Mutations in a minibinder designed against a DUF2764 family protein

The target was a DUF2764 family protein from Gammaproteobacteria, or possibly one domain of it. Its site comprised helices near the C-terminus and a loop near the N-terminus, and the binder was a helical protein of 79 residues. All structures and outcomes were computed, and none was measured experimentally.

Target sequence: MSYYTLVTALPDLPPLAKCKQMPISRIALDRRLTMLSEEDQKQLKLAESLYHFGAEQPASLPDQKLVYQWQSQLSQIQSEPVRQCIANRLEWQSFLAAMRQRQQGDKGPEQFFGFGRWTTRIRQHWHEPTFGLETALPLLTELHPLLQKGAAGEVEYQINHHLWQQLLQIERSHHFTIETVICFVLRWELAEKQIRNNADQALAAFDTMAEGLIATPAIRQHIASAFEELS

Starting binder sequence: MSKKSKKIIKEFAKEFRKFRGQQKAQNELAEYLQEAAKMPFEEGIKFVIKKLLKKSKKDPAMKKIAKKFLKFLLKILDA

Predicted structure:
Amino acid sequence: MSYYTLVTALPDLPPLAKCKQMPISRIALDRRLTMLSEEDQKQLKLAESLYHFGAEQPASLPDQKLVYQWQSQLSQIQSEPVRQCIANRLEWQSFLAAMRQRQQGDKGPEQFFGFGRWTTRIRQHWHEPTFGLETALPLLTELHPLLQKGAAGEVEYQINHHLWQQLLQIERSHHFTIETVICFVLRWELAEKQIRNNADQALAAFDTMAEGLIATPAIRQHIASAFEELS
Amino acid sequence: MSKKSKKIIKEFAKEFRKFRGQQKAQNELAEYLQEAAKMPFEEGIKFVIKKLLKKSKKDPAMKKIAKKFLKFLLKILDA
Repeated sequence: MSYYTLVTALPDLPPLAKCKQMPISRIALDRRLTMLSEEDQKQLKLAESLYHFGAEQPASLPDQKLVYQWQSQLSQIQSEPVRQCIANRLEWQSFLAAMRQRQQGDKGPEQFFGFGRWTTRIRQHWHEPTFGLETALPLLTELHPLLQKGAAGEVEYQINHHLWQQLLQIERSHHFTIETVICFVLRWELAEKQIRNNADQALAAFDTMAEGLIATPAIRQHIASAFEELS
Repeated sequence: MSKKSKKIIKEFAKEFRKFRGQQKAQNELAEYLQEAAKMPFEEGIKFVIKKLLKKSKKDPAMKKIAKKFLKFLLKILDA
């Protein structure tokens, strides 16, 4: 089905690194998405559910039942390019979960259940920093040191940037189709999540600043002068 | 940290999230705070203030956010 009117009503998203505000609200986006057929709306909701599954969770390992559920639900996505995007996203969640659990020392390879074609290799090479996959998946070599120093925001950004590029490539190769719409919505959600993550990190930084403020009351005059200047 | 200070910090968090209508300015303040966290305290807070004063000259939304931010800092100092 061709969605010319819907797609032309969608604004361009700026690059993920430069997105300071959403160019369209979720409410306005949802209004445009009512142009989708009922079946395509179901496909979009299924894709969103799978794509963001576990995004709110810490890096915990899924159990075997959950992984089978993902495989079953993924088979219900009609578009192969969309299935590949979701599979890639679930696979990267599995890599991240494995690396975090290994770092914490809580679980070994026998308890690892993950999604994708690399799970056996991850178990076999559990103690290697990048599971022996550094040539096939160079991004792992960038993520490992970030995880070791606790740079969770940068880890999430690097994965989301990788996912963003895949979605953008599919979006550009499809013209006014359900794939175009799904990839735009998923990119919108990655950008919105990044803005939310920046706000959360800023509030953590503010907590640290407040501690320093209490310890250094002499700074008061500098703050007061700045406040008067703005008045 | 006193209970008064913790309450004021939570109030700031609620007000900061309400800046959604000024999302660009909110995100810019967020970036300044994160950069300041990488610095010694006095250098960091002076960095944030300098950036806010400069940006506020040309951006009314940033001026509103900067006034509220500085007011919360003063509240914490007076608690």

Residues numbered above 79 belong to the target, and lower numbers belong to the binder unless marked otherwise. Each design was made from, and compared with, the baseline, meaning the best design up to that point.

With F12M/R17L/K67E/L74K, the binder's predicted hold on the target loosened greatly, and no reliable complex was obtained. Phe12 had rested on Leu203 and Phe206, Arg17 had formed a salt bridge with Asp200, and Lys67 had touched Leu230. Leu74, in the fourth helix, had sat among Arg220, Ile223, Ala224 and Phe227. A lysine in that largely nonpolar pocket was plausibly costly, but the four effects could not be separated.

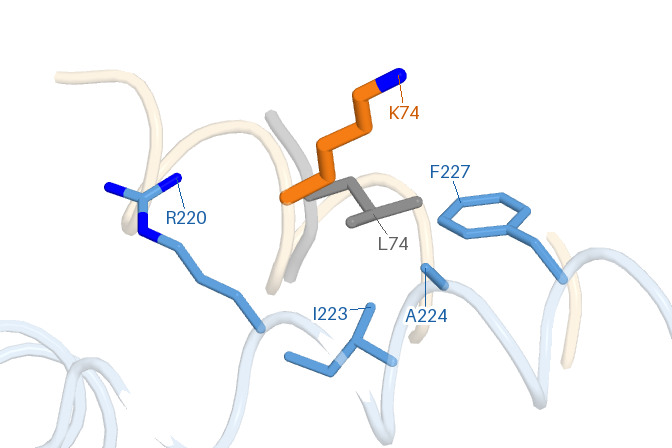
L74K beside target Arg220, Ile223, Ala224 and Phe227, with the old side chain gray, the new one orange and target residues blue. Each close-up shows one of several predicted models, with close polar atoms joined by dashes; the discussion ignores those that don't recur across predictions.

I9P/F41L was predicted to be a roughly neutral change and was not kept. In the first helix, Pro9 retained the contact of Ile9 with Phe206 but lost Ala210. In the third, Leu41 still met Met209 and Gly212 but lacked the reach of Phe41 to Leu213, Thr216 and Ile219. Glu42 and Lys46 picked up Ile219, which may have compensated.

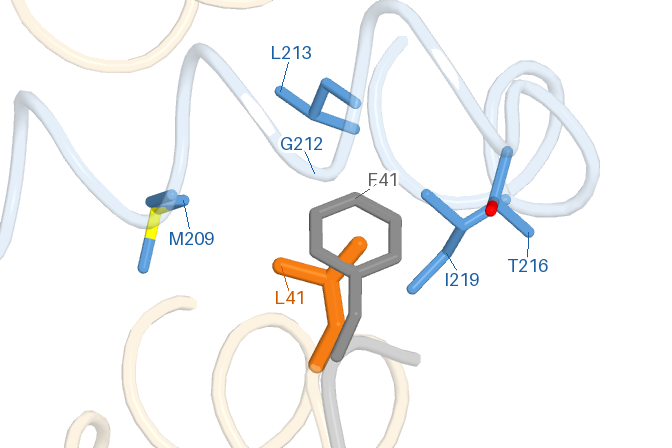
F41L with target Met209, Gly212, Leu213, Thr216 and Ile219.

Carrying I9N, the binder was expected to outbind the baseline, and the mutation was carried forward. Where isoleucine had lain against Phe206 and Ala210, asparagine formed a hydrogen bond with Asp207. An amide is a good donor to a carboxylate, and this pairing probably explained the gain, which came despite the loss of the salt bridge between Arg17 and Asp200.

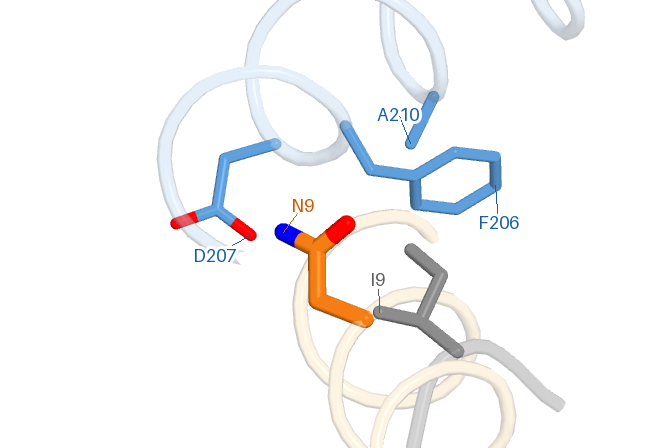
I9N with target Phe206, Asp207 and Ala210.

F12L/K63M rendered the binder much less sticky toward the target in the prediction. Leu12 still touched Leu203 and Phe206, and Met63 still touched Leu230, but Ala13 lost Leu203 and Phe72 lost Phe206. Leucine may have filled this hydrophobic patch less well than an aromatic ring, although K63M could also have contributed.

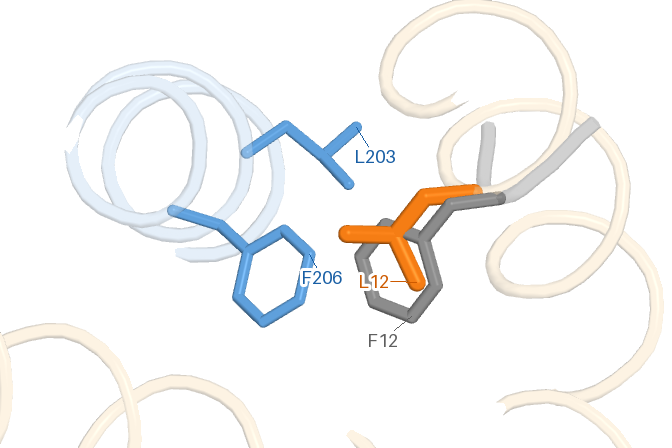
F12L with target Leu203 and Phe206.

Edited by I45L/F69M, the binder was predicted to bind about as strongly as the baseline, which was retained. Leu45 kept Met209 and Ile219 and added Ile223, while Met69 took the place of phenylalanine against Phe206. Both substitutions preserved nonpolar character, which probably accounted for the tolerance.

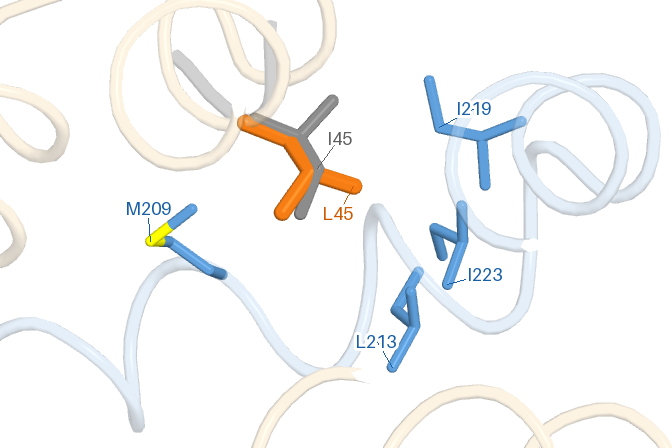
I45L with target Met209, Leu213, Ile219 and Ile223.

Predicted binding of the A13T variant was essentially unchanged, so alanine stayed. Threonine lay against Leu203 just as alanine had, suggesting room for a slightly larger side chain but no new partner for its hydroxyl.

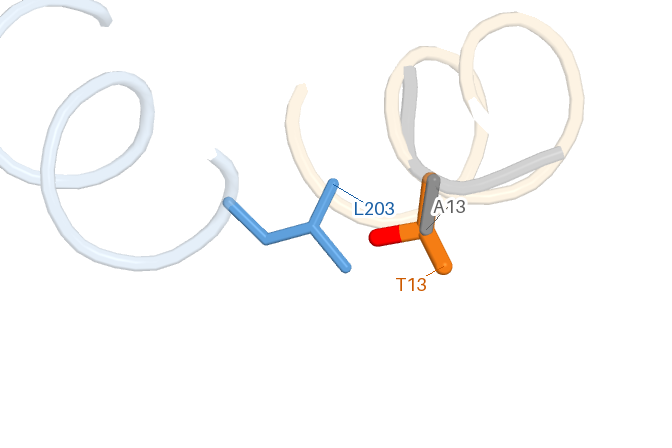
A13T with target Leu203.

With N27S/Q34N in the second helix, the modelled hold on the target tightened, and this design became the baseline. Ser27 gave up the hydrogen bonding of Asn27 to Asn198 and bonded instead to the backbone of target Lys20. Gln34 had bonded to Asn198 and touched Gln201, whereas Asn34 bonded to the backbone at both Asn198 and Ala202 while staying against Gln201. The salt bridge from Arg17 to Asp200 also returned. Shorter polar side chains may have fitted the target's main chain better, though neither mutation was tested alone.

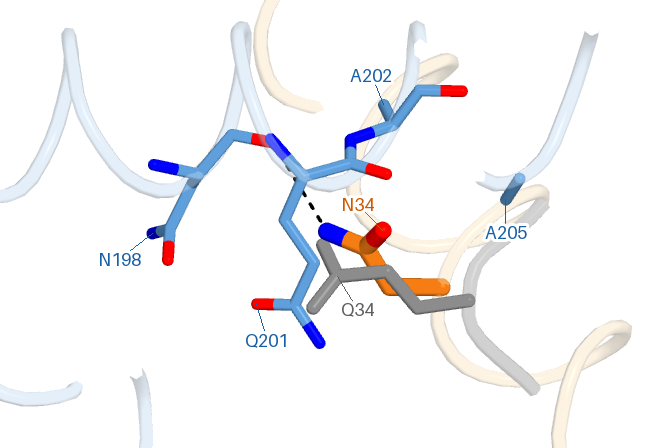
Q34N with target Asn198, Gln201, Ala202 and Ala205.

L33K gave what was predicted to be a far worse binder, with no dependable placement on the target. Leu33 had nestled against Ala202 and Met209. Neither can pair with a charge, so the lysine probably lost its solvation with nothing in return.

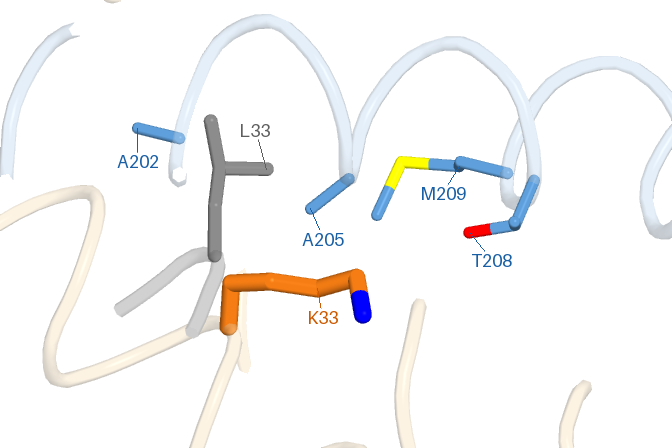
L33K with target Ala202, Ala205, Thr208 and Met209.

With F41P/I45A included, the binder was expected to track the baseline closely, and the pair was not adopted. Pro41 kept Gly212 and Leu213 but lost Met209 and Thr216. Ala45 kept Leu213 and Ile219 but lost Met209 and Ile223, while Leu33 gained Phe206. Bulk at this end of the third helix thus appeared dispensable.

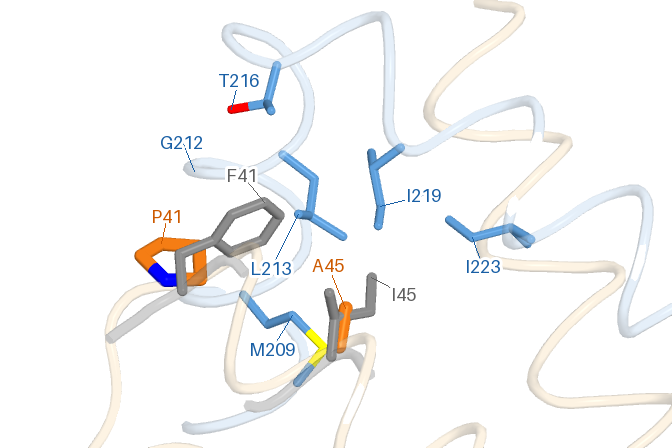
F41P/I45A with target Met209, Gly212, Leu213, Thr216, Ile219 and Ile223.

G21S/F41P/I45A/L53K made the binder stickier toward the target in the model, and all four mutations entered the baseline. Pro41 and Ala45 sat much as in the preceding design, although Ala45 now reached Met209. Leu53 had touched Ala226, Glu229 and Leu230. Lys53 gave up Leu230, kept the others and formed a salt bridge with Glu229. Since F41P/I45A alone had been neutral and neither Gly21 nor Ser21 made a lasting target contact, the salt bridge was the likeliest source of the gain, although an indirect effect of G21S remained possible.

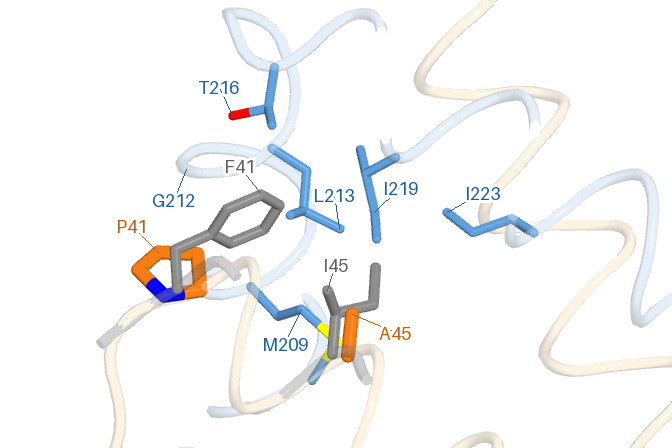
F41P/I45A with target Met209, Gly212, Leu213, Thr216, Ile219 and Ile223.

After V48I/K71R, the binder was predicted to bind less strongly. Val48 had only grazed Met209, whereas Ile48 pressed against it, and Arg71 lay on Phe227 as lysine had. Leu73 gained Met209, but Leu33 and Ala45 both lost it. The larger isoleucine may have disturbed its neighbours around that methionine, but its effect was not separated from that of K71R.

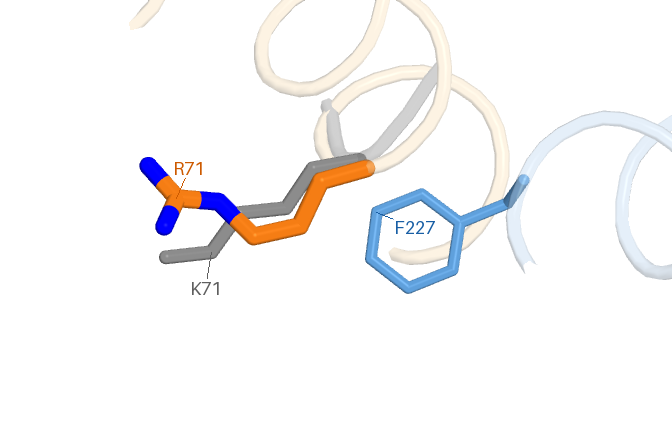
K71R with target Phe227.

The L70I variant was impaired in predicted binding. Ile70 met the same residues as leucine, Ile223, Ala226 and Phe227, so its own contacts did not explain the decline. Elsewhere, Lys53 packed less well against Ala226 and Glu229, and Leu33 lost Met209, suggesting that branching nearer the backbone had slightly shifted the helices.

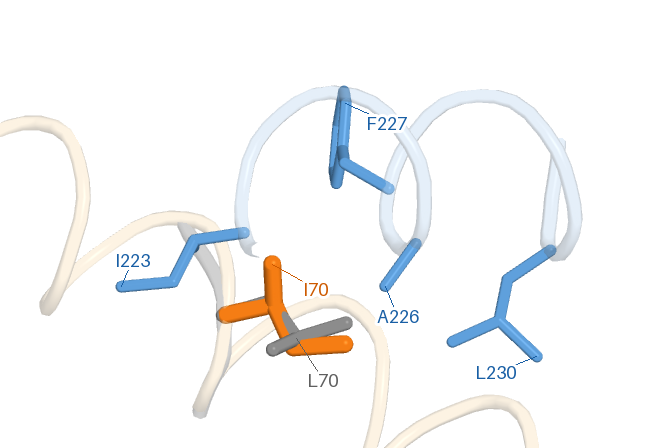
L70I with target Ile223, Ala226, Phe227 and Leu230.

With S27N/N34Q, which restored the starting residues, the computed hold on the target loosened greatly. Asn27 kept the bond of Ser27 to the backbone of target Lys20, but Gln34 lost the backbone bonds to Asn198 and Ala202 and touched only Gln201. Glu28 also lost its salt bridge with target Lys20. This supported the earlier result for the pair and hinted that side-chain length mattered more at position 34.

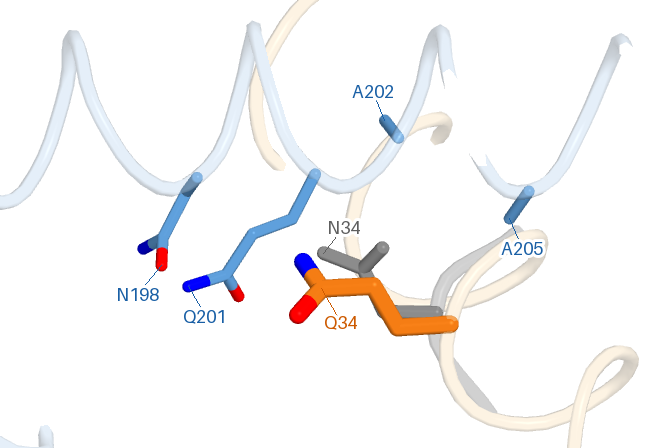
N34Q with target Asn198, Gln201, Ala202 and Ala205.

Q23R/Q26L yielded a far worse binder by prediction. Gln23 had lain against target Gln21 and Ile195 and formed a hydrogen bond with the backbone of target Met22. Arg23 merely brushed target Lys20 and Gln21, while Leu26 lost the marginal contact of Gln26 with Ala199. Removal of the Gln23 anchor was the more likely cause, perhaps aggravated by a positive charge near target Lys20.

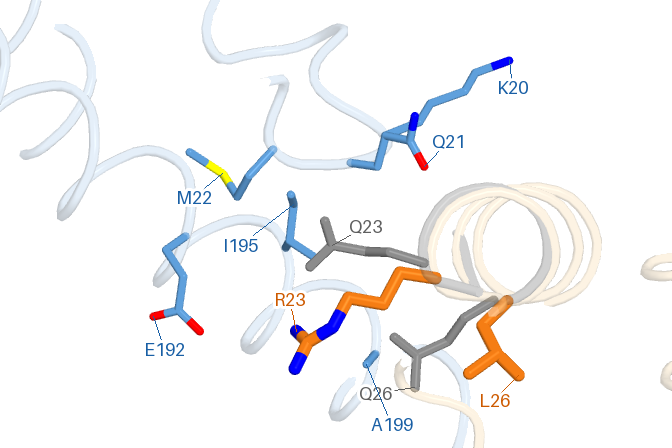
Q23R/Q26L with target Lys20, Gln21, Met22, Glu192, Ile195 and Ala199.

Carrying Q23L/E28V, the binder was expected to underperform the baseline by a wide margin. Leu23 left the target loop for Leu203, and Val28 had no stable contact where Glu28 had paired with target Lys20. The binder shifted, with Arg20 now pairing with Asp207 and Asn9 losing it. Nonpolar side chains could not reproduce either polar link to the loop, which probably explained the displacement.

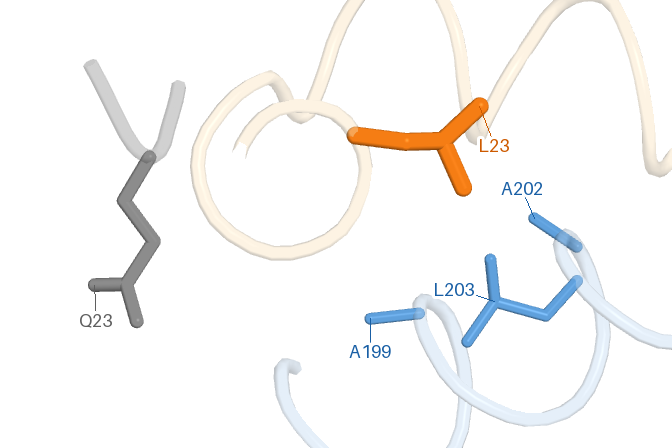
Q23L with target Ala199, Ala202 and Leu203, the old binder superimposed on the new pose.

The best design overall carried I9N/G21S/N27S/Q34N/F41P/I45A/L53K. It was predicted to bind far better than the starting design, with a confidently modelled interface.

Final binder sequence: MSKKSKKINKEFAKEFRKFRSQQKAQSELAEYLNEAAKMPPEEGAKFVIKKLKKKSKKDPAMKKIAKKFLKFLLKILDA

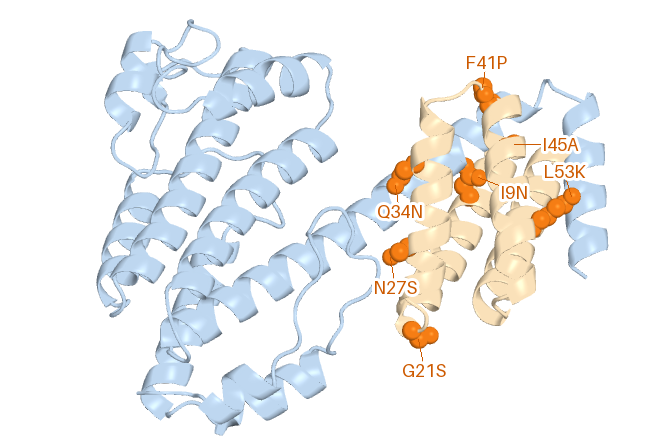
The final complex, with the target pale blue, the binder pale orange and side chains that differ from the start as orange spheres.

The predictions favored a hydrophobic core with well-matched polar groups around it. The core comprised Phe12 on Leu203 and Phe206, Leu33 on Ala202, Phe206 and Met209, and Leu70 and Leu74 on Ile223 and Phe227. Around it, they favored asparagine at position 9 for Asp207, the short polar pair Ser27 and Asn34 for the target backbone, and probably lysine at position 53 for Glu229. Gln23 and Glu28 appeared worth keeping as links to the target loop, while positions 13, 41, 45 and 69 tolerated the changes of size tried. The clearest changes to avoid were a charge at position 33, isoleucine at position 70 and a return to the longer residues at positions 27 and 34. Replacing Phe12, Gln23, Glu28 or Leu74, or introducing V48I/K71R, was also disfavored, although that evidence came only from combined mutations.